The binder covers a surface made mostly of loops on the putative glutamine amidotransferase Rv2859c from Eubacteriales, where aromatic rings sit among glycines, histidines and charged side chains.

Target sequence: MKPLILLTGGTGAAANGTPTWALNQNYAENIRRAGGIPILAVNNDCAEEYADLADGLLLSGGKDVEPKLYGQEKMFDFVITDPQRDDLEYKIIKAFVDRRKPIWGICRGIQILNVYFGGTLTQDIPTQLGGDHSKGVCHQVTLKKDSILGNLYGGSMEVNSYHHQALDKLGEGLEAIAWGESNGHTFTEAVQHETLPIWSVQWHPERMIGPVTNPKECADSLPMFEYFVKQCAK

Starting minibinder, 83 residues: MIKVIKVNDKVSAFYEDGELYVNIDGKIFYGSSLNDLLDAALEYLIEKNGSDEESVKKSKNDILYIRYSVMYAFEEGFIDVEY

Predicted structure:
């Protein structure tokens, strides 16, 4: 039976102001292509029921995590948060962690998972460290041997970049499995958990399949989606 | 329909008919490249607000608010821009 995979998305509004839940279709389409059944989380009060029903959780990209969640004040007006999403994702993450079920974080997903496990974020790379990671170019990351990504791609891969925040202190139980370098700094670009079936990436693998979603040459991300779906099938 | 990003009383952006615009106190900026558009808007905003260190920092922060809001709107599928 195909694994049921819960996806989180952001909040938005229709043209007439009606509140919406939003998720780019490429997240769901790539889960479907890899053999999973995608479903979208749409409320906060069903986290336990979602974790009972679903075989795995995918945390999609989106807005910034609230700095108070990692013990900081908001440093810049351009840190754009989504408190409703933070609350939803914390409850759902806890429910999946309690059940030791698979979680995969993408972009915002690596950041909220790091914070959930007690880590911190750099709130703005250009202002605090220099360089720019928000322009969509492909760049090389080095992959840890004997990691999820090392086993899929070998020693390195080319990935896109659409973010302005980065991991700082890693959360408890997380180990770095991919690194990028920019402006004299080494950035953690992917992590996996030591004992839980949890891993995450800072780039956007959902945009690394076909020219419509990623016009620049990056690695093929289908192996990552297939790995996650297989992880959820167990 | 128009998607609006309001930074403050004088600085905003809006997306209309497939084009992104930046409004600074009534002056409208647009262009084919997001980076070029925001560079021009920043230059004007610095001229308007002053070139001392603190004023430049504030002007840059206003433009970064637009840049990151556009990035999230692009992620969500509401805006289509060329970088």
């Amino acid at each position: 039976m195909k694994p049921l995979i819960l996806l989180t998305g952001g909040t938005g509004a229709a043209a007439n102001g009606t509140p919406t839940w939003a998720l780019n279709q490429n997240y769901a389409e790539n889960i479907r292509r890899a053999g999973g059944i995608p479903i979208l989380a749409v409320n906060n009060d069903c986290a336990e029921e979602y974790a009972d029903l679903a075989d795995g959780l995918l945390l999609s990209g989106g807005k910034d995590v609230e700095p108070k969640l990692y013990g900081q004040e908001k440093m810049f007006d351009f840190v754009i948060t989504d408190p409703q999403r933070d609350d939803l994702e914390y409850k759902i993450i806890k429910a999946f962690v309690d059940r030791r079920k698979p979680i995969w974080g993408i972009c915002r997903g690596i950041q909220i998972l790091n914070v959930y496990f007690g880590g911190t974020l750099t709130q703005d790379i250009p202002t605090q460290l220099g360089g720019d990671h928000s322009k969509g170019v492909c760049h090389q990351v080095t992959l840890k041997k004997d990691s999820i990504l090392g086993n899929l791609y070998g020693g390195s891969m080319e990935v896109n970049s659409y973010h302005h925040q980065a991991l700082d202190k890693l959360g408890e139980g997380l180990e770095a499995i991919a690194w990028g370098e920019s402006n004299g700094h080494t950035f953690t670009e992917a992590v996996q958990h030591e004992t839980l079936p949890i891993w995450s990436v800072q780039w956007h693998p959902e945009r690394m399949i076909g020219p419509v979603t990623n016009p620049k040459e990056c690695a093929d991300s289908l192996p990552m989606f297939e790995y996650f779906v297989k992880q959820c099938a167990k | 329909m128009i998607k609006v990003i309001k930074v403050n009383d004088k600085v905003s952006a809006f997306y209309e008919d497939g084009e992104l615009y930046v409004n600074i106190d009534g002056k409208i900026f647009y262009g084919s490249s997001l980076n070029d558009l925001l560079d021009a808007a920043l230059e004007y905003l610095i001229e308007k607000n002053g070139s001392d260190e603190e004023s430049v920092k504030k002007s840059k922060n206003d433009i970064l608010y637009i840049r990151y809001s556009v990035m999230y709107a692009f992620e969500e599928g509401f805006i289509d821009v060329e970088y």

All structures and binding effects here are computed predictions rather than laboratory measurements. Each trial modifies the best design so far, called the template. Substituted residues lie on the binder's second helix unless placed elsewhere, and the partners they touch belong to the target.

## Trial 1: position 67

Arg67 to Gln replaces a side chain that only grazes target Ser134 and Lys135. With Gln67 in place, the binder is predicted to bind about as well as before. The glutamine hydrogen-bonds to Ser134, apparently for little net gain, and is not kept.

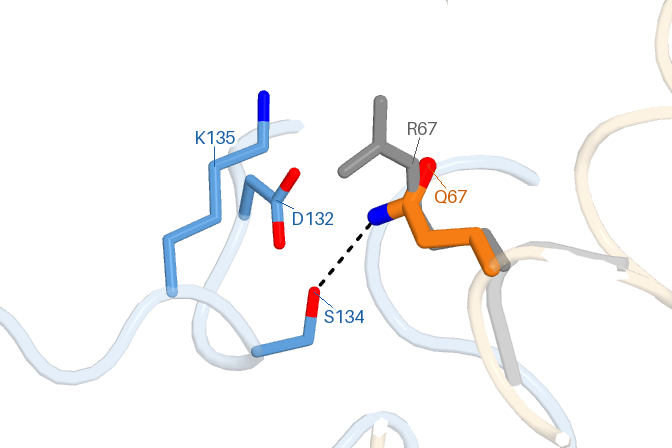
Arg67 to Gln, with the old side chain gray, the new one orange, and target Asp132, Ser134 and Lys135 blue. Dashes in these pictures mark polar contacts in a single prediction; the description keeps to bonds found in a majority of the models.

## Trial 2: positions 64 and 75

Leu64 to Phe comes with Glu75 to Asp. Leu64 rests on target Phe78, while Glu75 hydrogen-bonds to Asn24 and Tyr27 and forms a salt bridge with Arg207. Predicted affinity declines steeply from the template. No reliable bound arrangement emerges, so contacts cannot say which substitution is responsible.

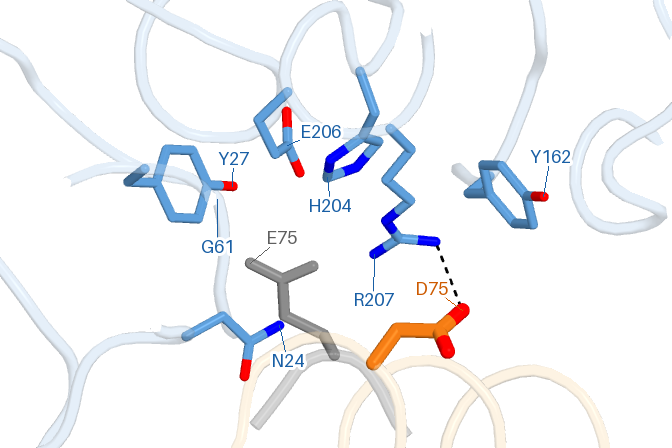
Glu75 to Asp, with target Asn24, Tyr27 and Arg207.

## Trial 3: positions 64, 71 and 74

The substitutions are Leu64 to Trp, Met71 to Arg and Phe74 to Leu. Leu64 touches target Phe78, Met71 lies against Ser134, Tyr162 and His163, and Phe74 skims Tyr162 and Arg207. Against the template, modelled binding is judged far worse. The binder's placement is uncertain, though bulk at 64 or charge at 71 could be at fault.

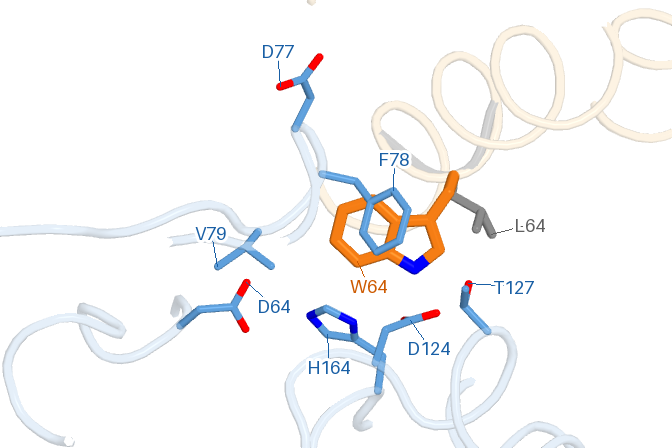
Leu64 to Trp, overlaid on the earlier pose, with target Phe78 and Asp124.

## Trial 4: positions 68 and 78

Tyr68 to Trp is paired with Phe78 to Ser in a binder loop. Tyr68 contacts target Phe78 and His164 and hydrogen-bonds to Asp124; the binder's own Phe78 touches Ala22. With both in place, the binder is expected to bind much the same, and the template stays. Trp68 keeps the Asp124 bond and adds one to His164, while Ser78 makes no lasting contact. The two may each be neutral, or may cancel.

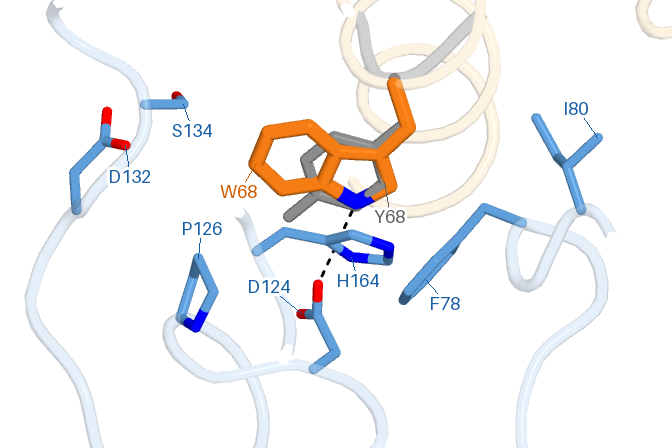
Tyr68 to Trp, with target Phe78, Asp124 and His164.

## Trial 5: position 68

Tyr68 to Leu puts an aliphatic group in place of the ring that reaches target Asp124. Computed affinity falls below the template's. Leucine still touches target Phe78 and His164 but cannot hydrogen-bond to Asp124, a likely cost despite a new salt bridge from binder Glu76 to Lys63.

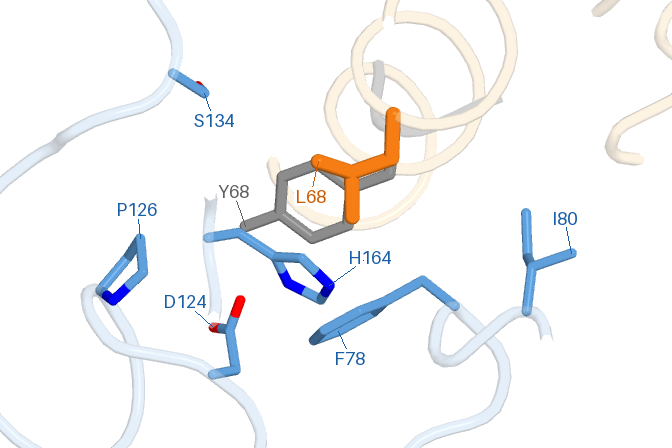
Tyr68 to Leu, with target Phe78, Asp124 and His164.

## Trial 6: positions 71 and 76

Met71 to Ser shortens the residue lying against target Tyr162 and His163, and Glu76 to Gln neutralizes one that brushes Thr11, Asn24 and Lys63. This variant's predicted binding is judged much poorer than the template's. There is no dependable model of the complex, so lost methionine packing is only a possible cause.

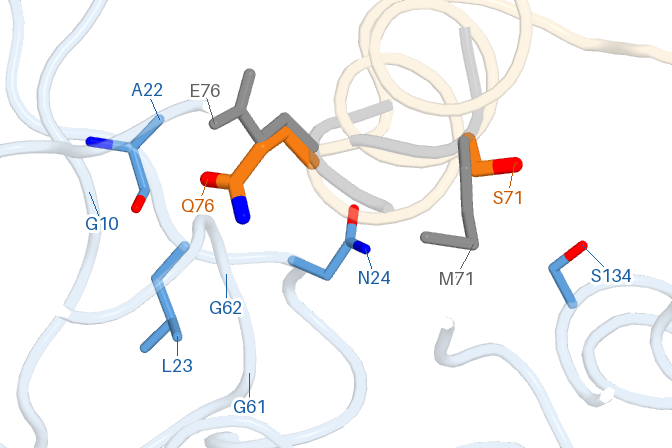
Met71 to Ser and Glu76 to Gln, overlaid on the earlier pose, with target Asn24, Gly62 and Ser134.

## Trial 7: position 68

Tyr68 to His places a smaller ring at the site touching target Phe78, Asp124 and His164. With His68, the binder is predicted to bind worse. Histidine hydrogen-bonds to the backbone of target Phe78 but misses Asp124, suggesting that a polar ring must also reach that carboxylate.

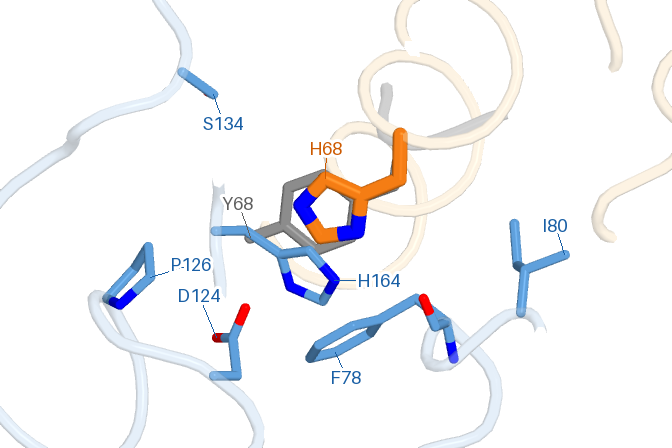
Tyr68 to His, with target Phe78, Asp124 and His164.

## Trial 8: positions 68 and 75

Tyr68 to Arg and Glu75 to Gln change the partners of target Asp124 and Arg207, respectively. Modelled affinity shows a large decline from the template. The complex cannot be placed with confidence, but removing an aromatic ring and a salt-bridging charge together may be too much.

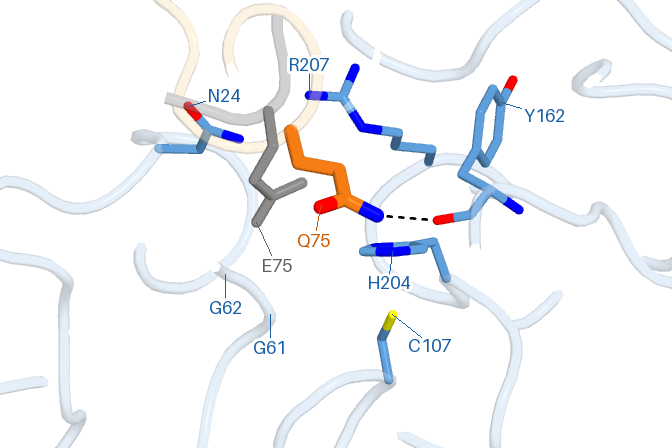
Glu75 to Gln, with target Asn24, His204 and Arg207.

## Trial 9: position 65

Tyr65 to Ser replaces a ring lying across target Asp77, Phe78 and Ile80. Compared with the template, computed binding is judged better, and Ser65 is carried forward. Serine hardly reaches target Phe78, so the contacts do not explain the gain; perhaps tyrosine crowds that loop.

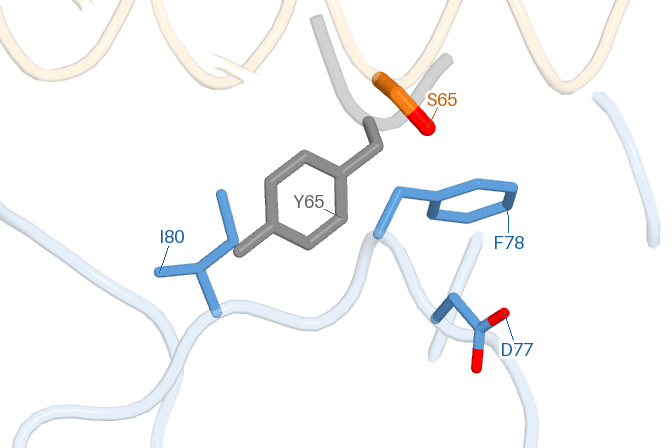
Tyr65 to Ser, with target Asp77, Phe78 and Ile80.

## Trial 10: positions 61 and 75

Asn61 to Leu accompanies Glu75 to Asp. Asn61 touches target Phe78, and in this template Glu75 hydrogen-bonds to Asn24 and His204. With the pair in place, the binder is expected to bind better, and both enter the template.

Leu61 stays on target Phe78. Asp75 hydrogen-bonds to Tyr27 and the Gly62 backbone and forms a salt bridge with Arg207. The shorter acid may fit this polar site well, although neither substitution is isolated. Its different fate in trial 2 could reflect Phe64 or the earlier template.

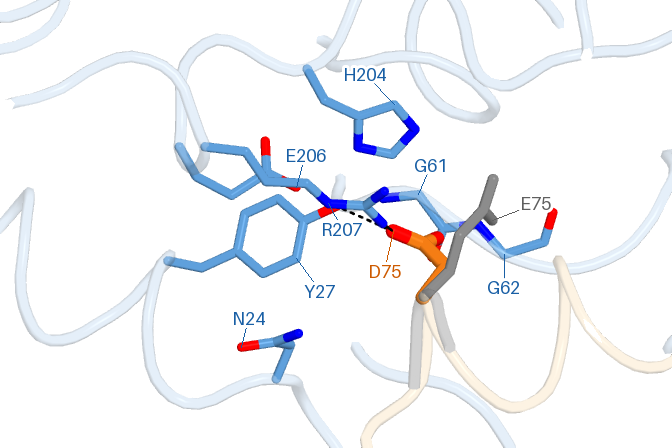
Glu75 to Asp, with target Tyr27, Gly62 and Arg207.

## Trial 11: positions 61, 64 and 83

Leu61 to Asn, a reversion, joins Leu64 to Arg and, in the binder's terminal loop, Tyr83 to Phe. Both leucines touch target Phe78, Leu64 also meets Pro126, and Tyr83 rests on Lys135 and Tyr162. Predicted affinity improves over the template, and all three are kept.

Asn61 and Arg64 still contact target Phe78, with Arg64 adding a salt bridge to Asp124. Phe83 extends its packing to Gly136, while binder Asp75 loses its Arg207 bridge. The new charge pair and the terminal ring's fit may both contribute.

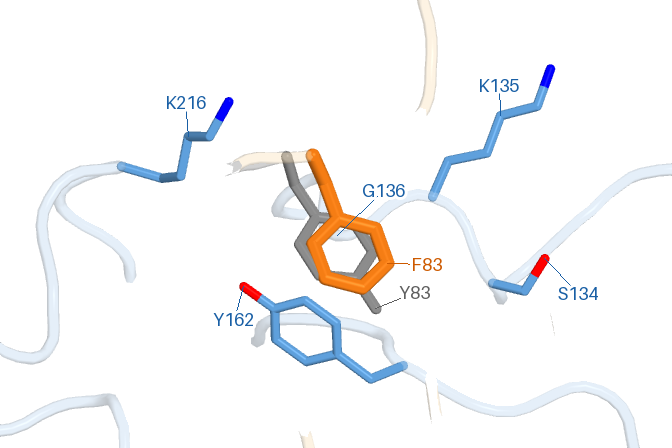
Tyr83 to Phe, with target Lys135, Gly136 and Tyr162.

## Trial 12: positions 71 and 75

Met71 to Lys is combined with Asp75 to Ser. Met71 sits against target Ser134, Tyr162 and His163, and Asp75 engages Asn24, Gly61 and Gly62. Modelled binding is judged far weaker than the template's. The binder shifts and both new residues make only glancing contact, suggesting that neither holds its part of the helix in place.

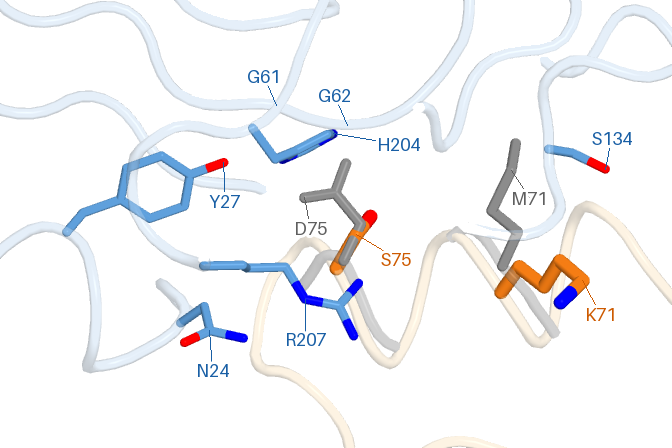
Met71 to Lys and Asp75 to Ser, with target Asn24, Gly62 and Ser134.

## Trial 13: positions 67 and 68

Arg67 to Ile removes a positive charge lying against target Lys135, and Tyr68 to Phe removes the hydroxyl bonded to Asp124. With these in place, the binder is predicted to bind much worse. Ile67 has no stable partner, and Phe68 keeps target Phe78 and His164 but loses Asp124. That missing bond fits the earlier pattern, though Ile67 may share the blame.

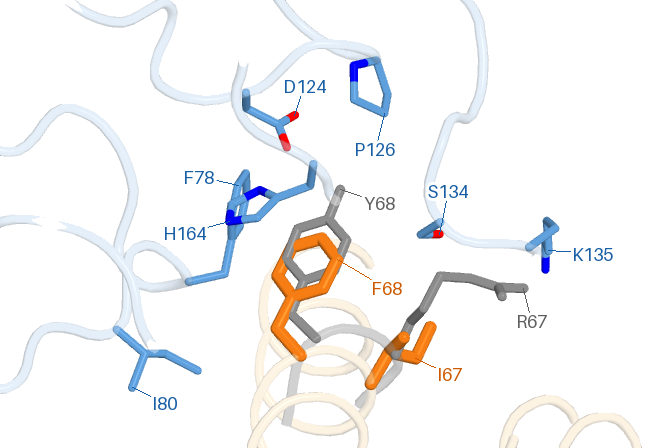
Arg67 to Ile and Tyr68 to Phe, with target Phe78, Asp124 and Lys135.

## Trial 14: position 83

Phe83 to Leu changes the terminal residue resting on target Lys135, Gly136 and Tyr162. Computed affinity drops sharply from the template. Leucine finds no lasting contact, binder Asn35 loses its hydrogen bond to Lys135, and binder Phe74 leaves Tyr162. The flat ring probably supports this whole cluster.

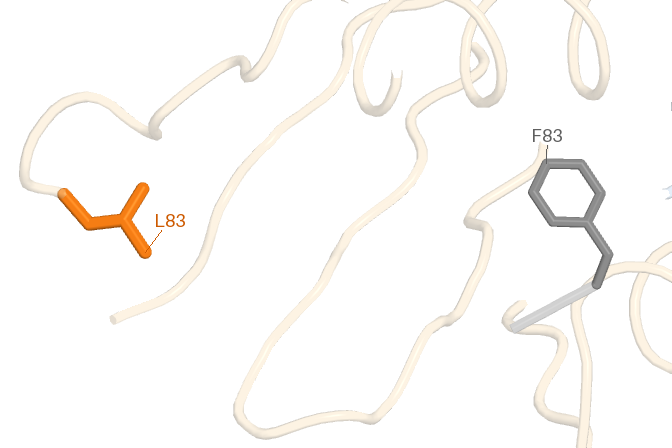
Phe83 to Leu, with the old binder overlaid on the new pose.

## Trial 15: position 64

Arg64 to Ile replaces the residue that touches target Phe78 and pairs with Asp124. Against the template, predicted binding is judged far worse. Isoleucine retains the Phe78 contact, which points to the lost salt bridge, although binder Asn61 also comes away from that ring.

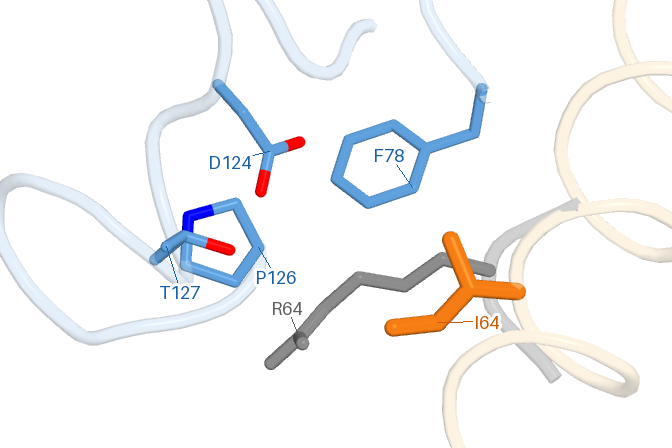
Arg64 to Ile, with target Phe78, Asp124 and Pro126.

## Trial 16: positions 67, 71 and 72

Arg67 to Gln, Met71 to Lys and Tyr72 to Phe come together. Arg67 touches target Lys135, Met71 meets Ser134, Tyr162 and His163, and Tyr72 hydrogen-bonds to Asp64 and His164. With all three in place, the binder is expected to bind far less well. Gln67 grazes Ser134, Lys71 retains only Ser134, and Phe72 keeps its packing without the hydrogen bonds. Any of these losses could contribute.

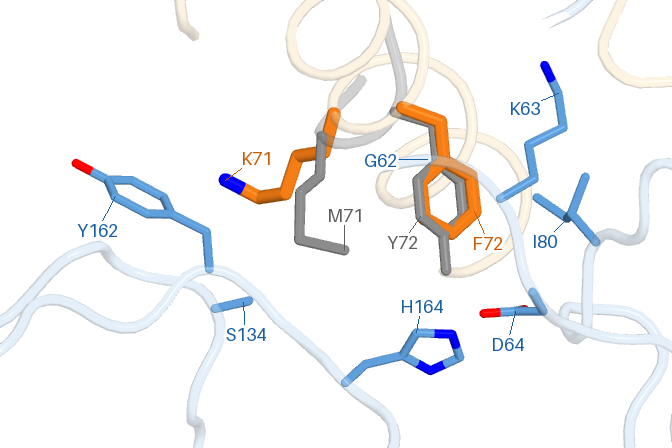
Met71 to Lys and Tyr72 to Phe, with target Asp64, Ser134, Tyr162 and His164.

## What this target wants

The best design comes from trial 11 and is predicted to bind far better than the start, with a confidently modelled interface. It carries Leu64 to Arg, Tyr65 to Ser, Glu75 to Asp and Tyr83 to Phe.

Final sequence: MIKVIKVNDKVSAFYEDGELYVNIDGKIFYGSSLNDLLDAALEYLIEKNGSDEESVKKSKNDIRSIRYSVMYAFDEGFIDVEF

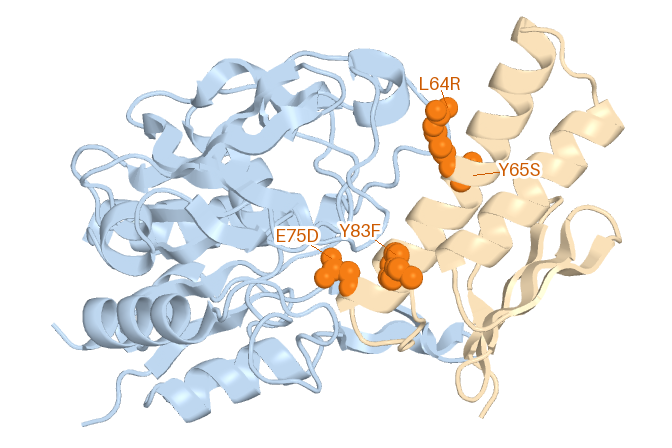
The final complex, with the target pale blue, the binder pale orange and the side chains that differ from the start as orange spheres.

The predictions favor a helix that lies against target Phe78 while engaging Asp124, using arginine at binder position 64 and a large aromatic hydrogen-bond donor at 68. They also favor a small serine at 65 and an aromatic ring at 83 against target Lys135 and Tyr162. On the less direct evidence of combined substitutions, they favor keeping the binder's uncharged Met71, the Tyr72 hydroxyl and an acid at 75. They argue against aliphatic replacements for Arg64 or Phe83, positive charge at 71, and side chains at 68 that give up the bond to target Asp124.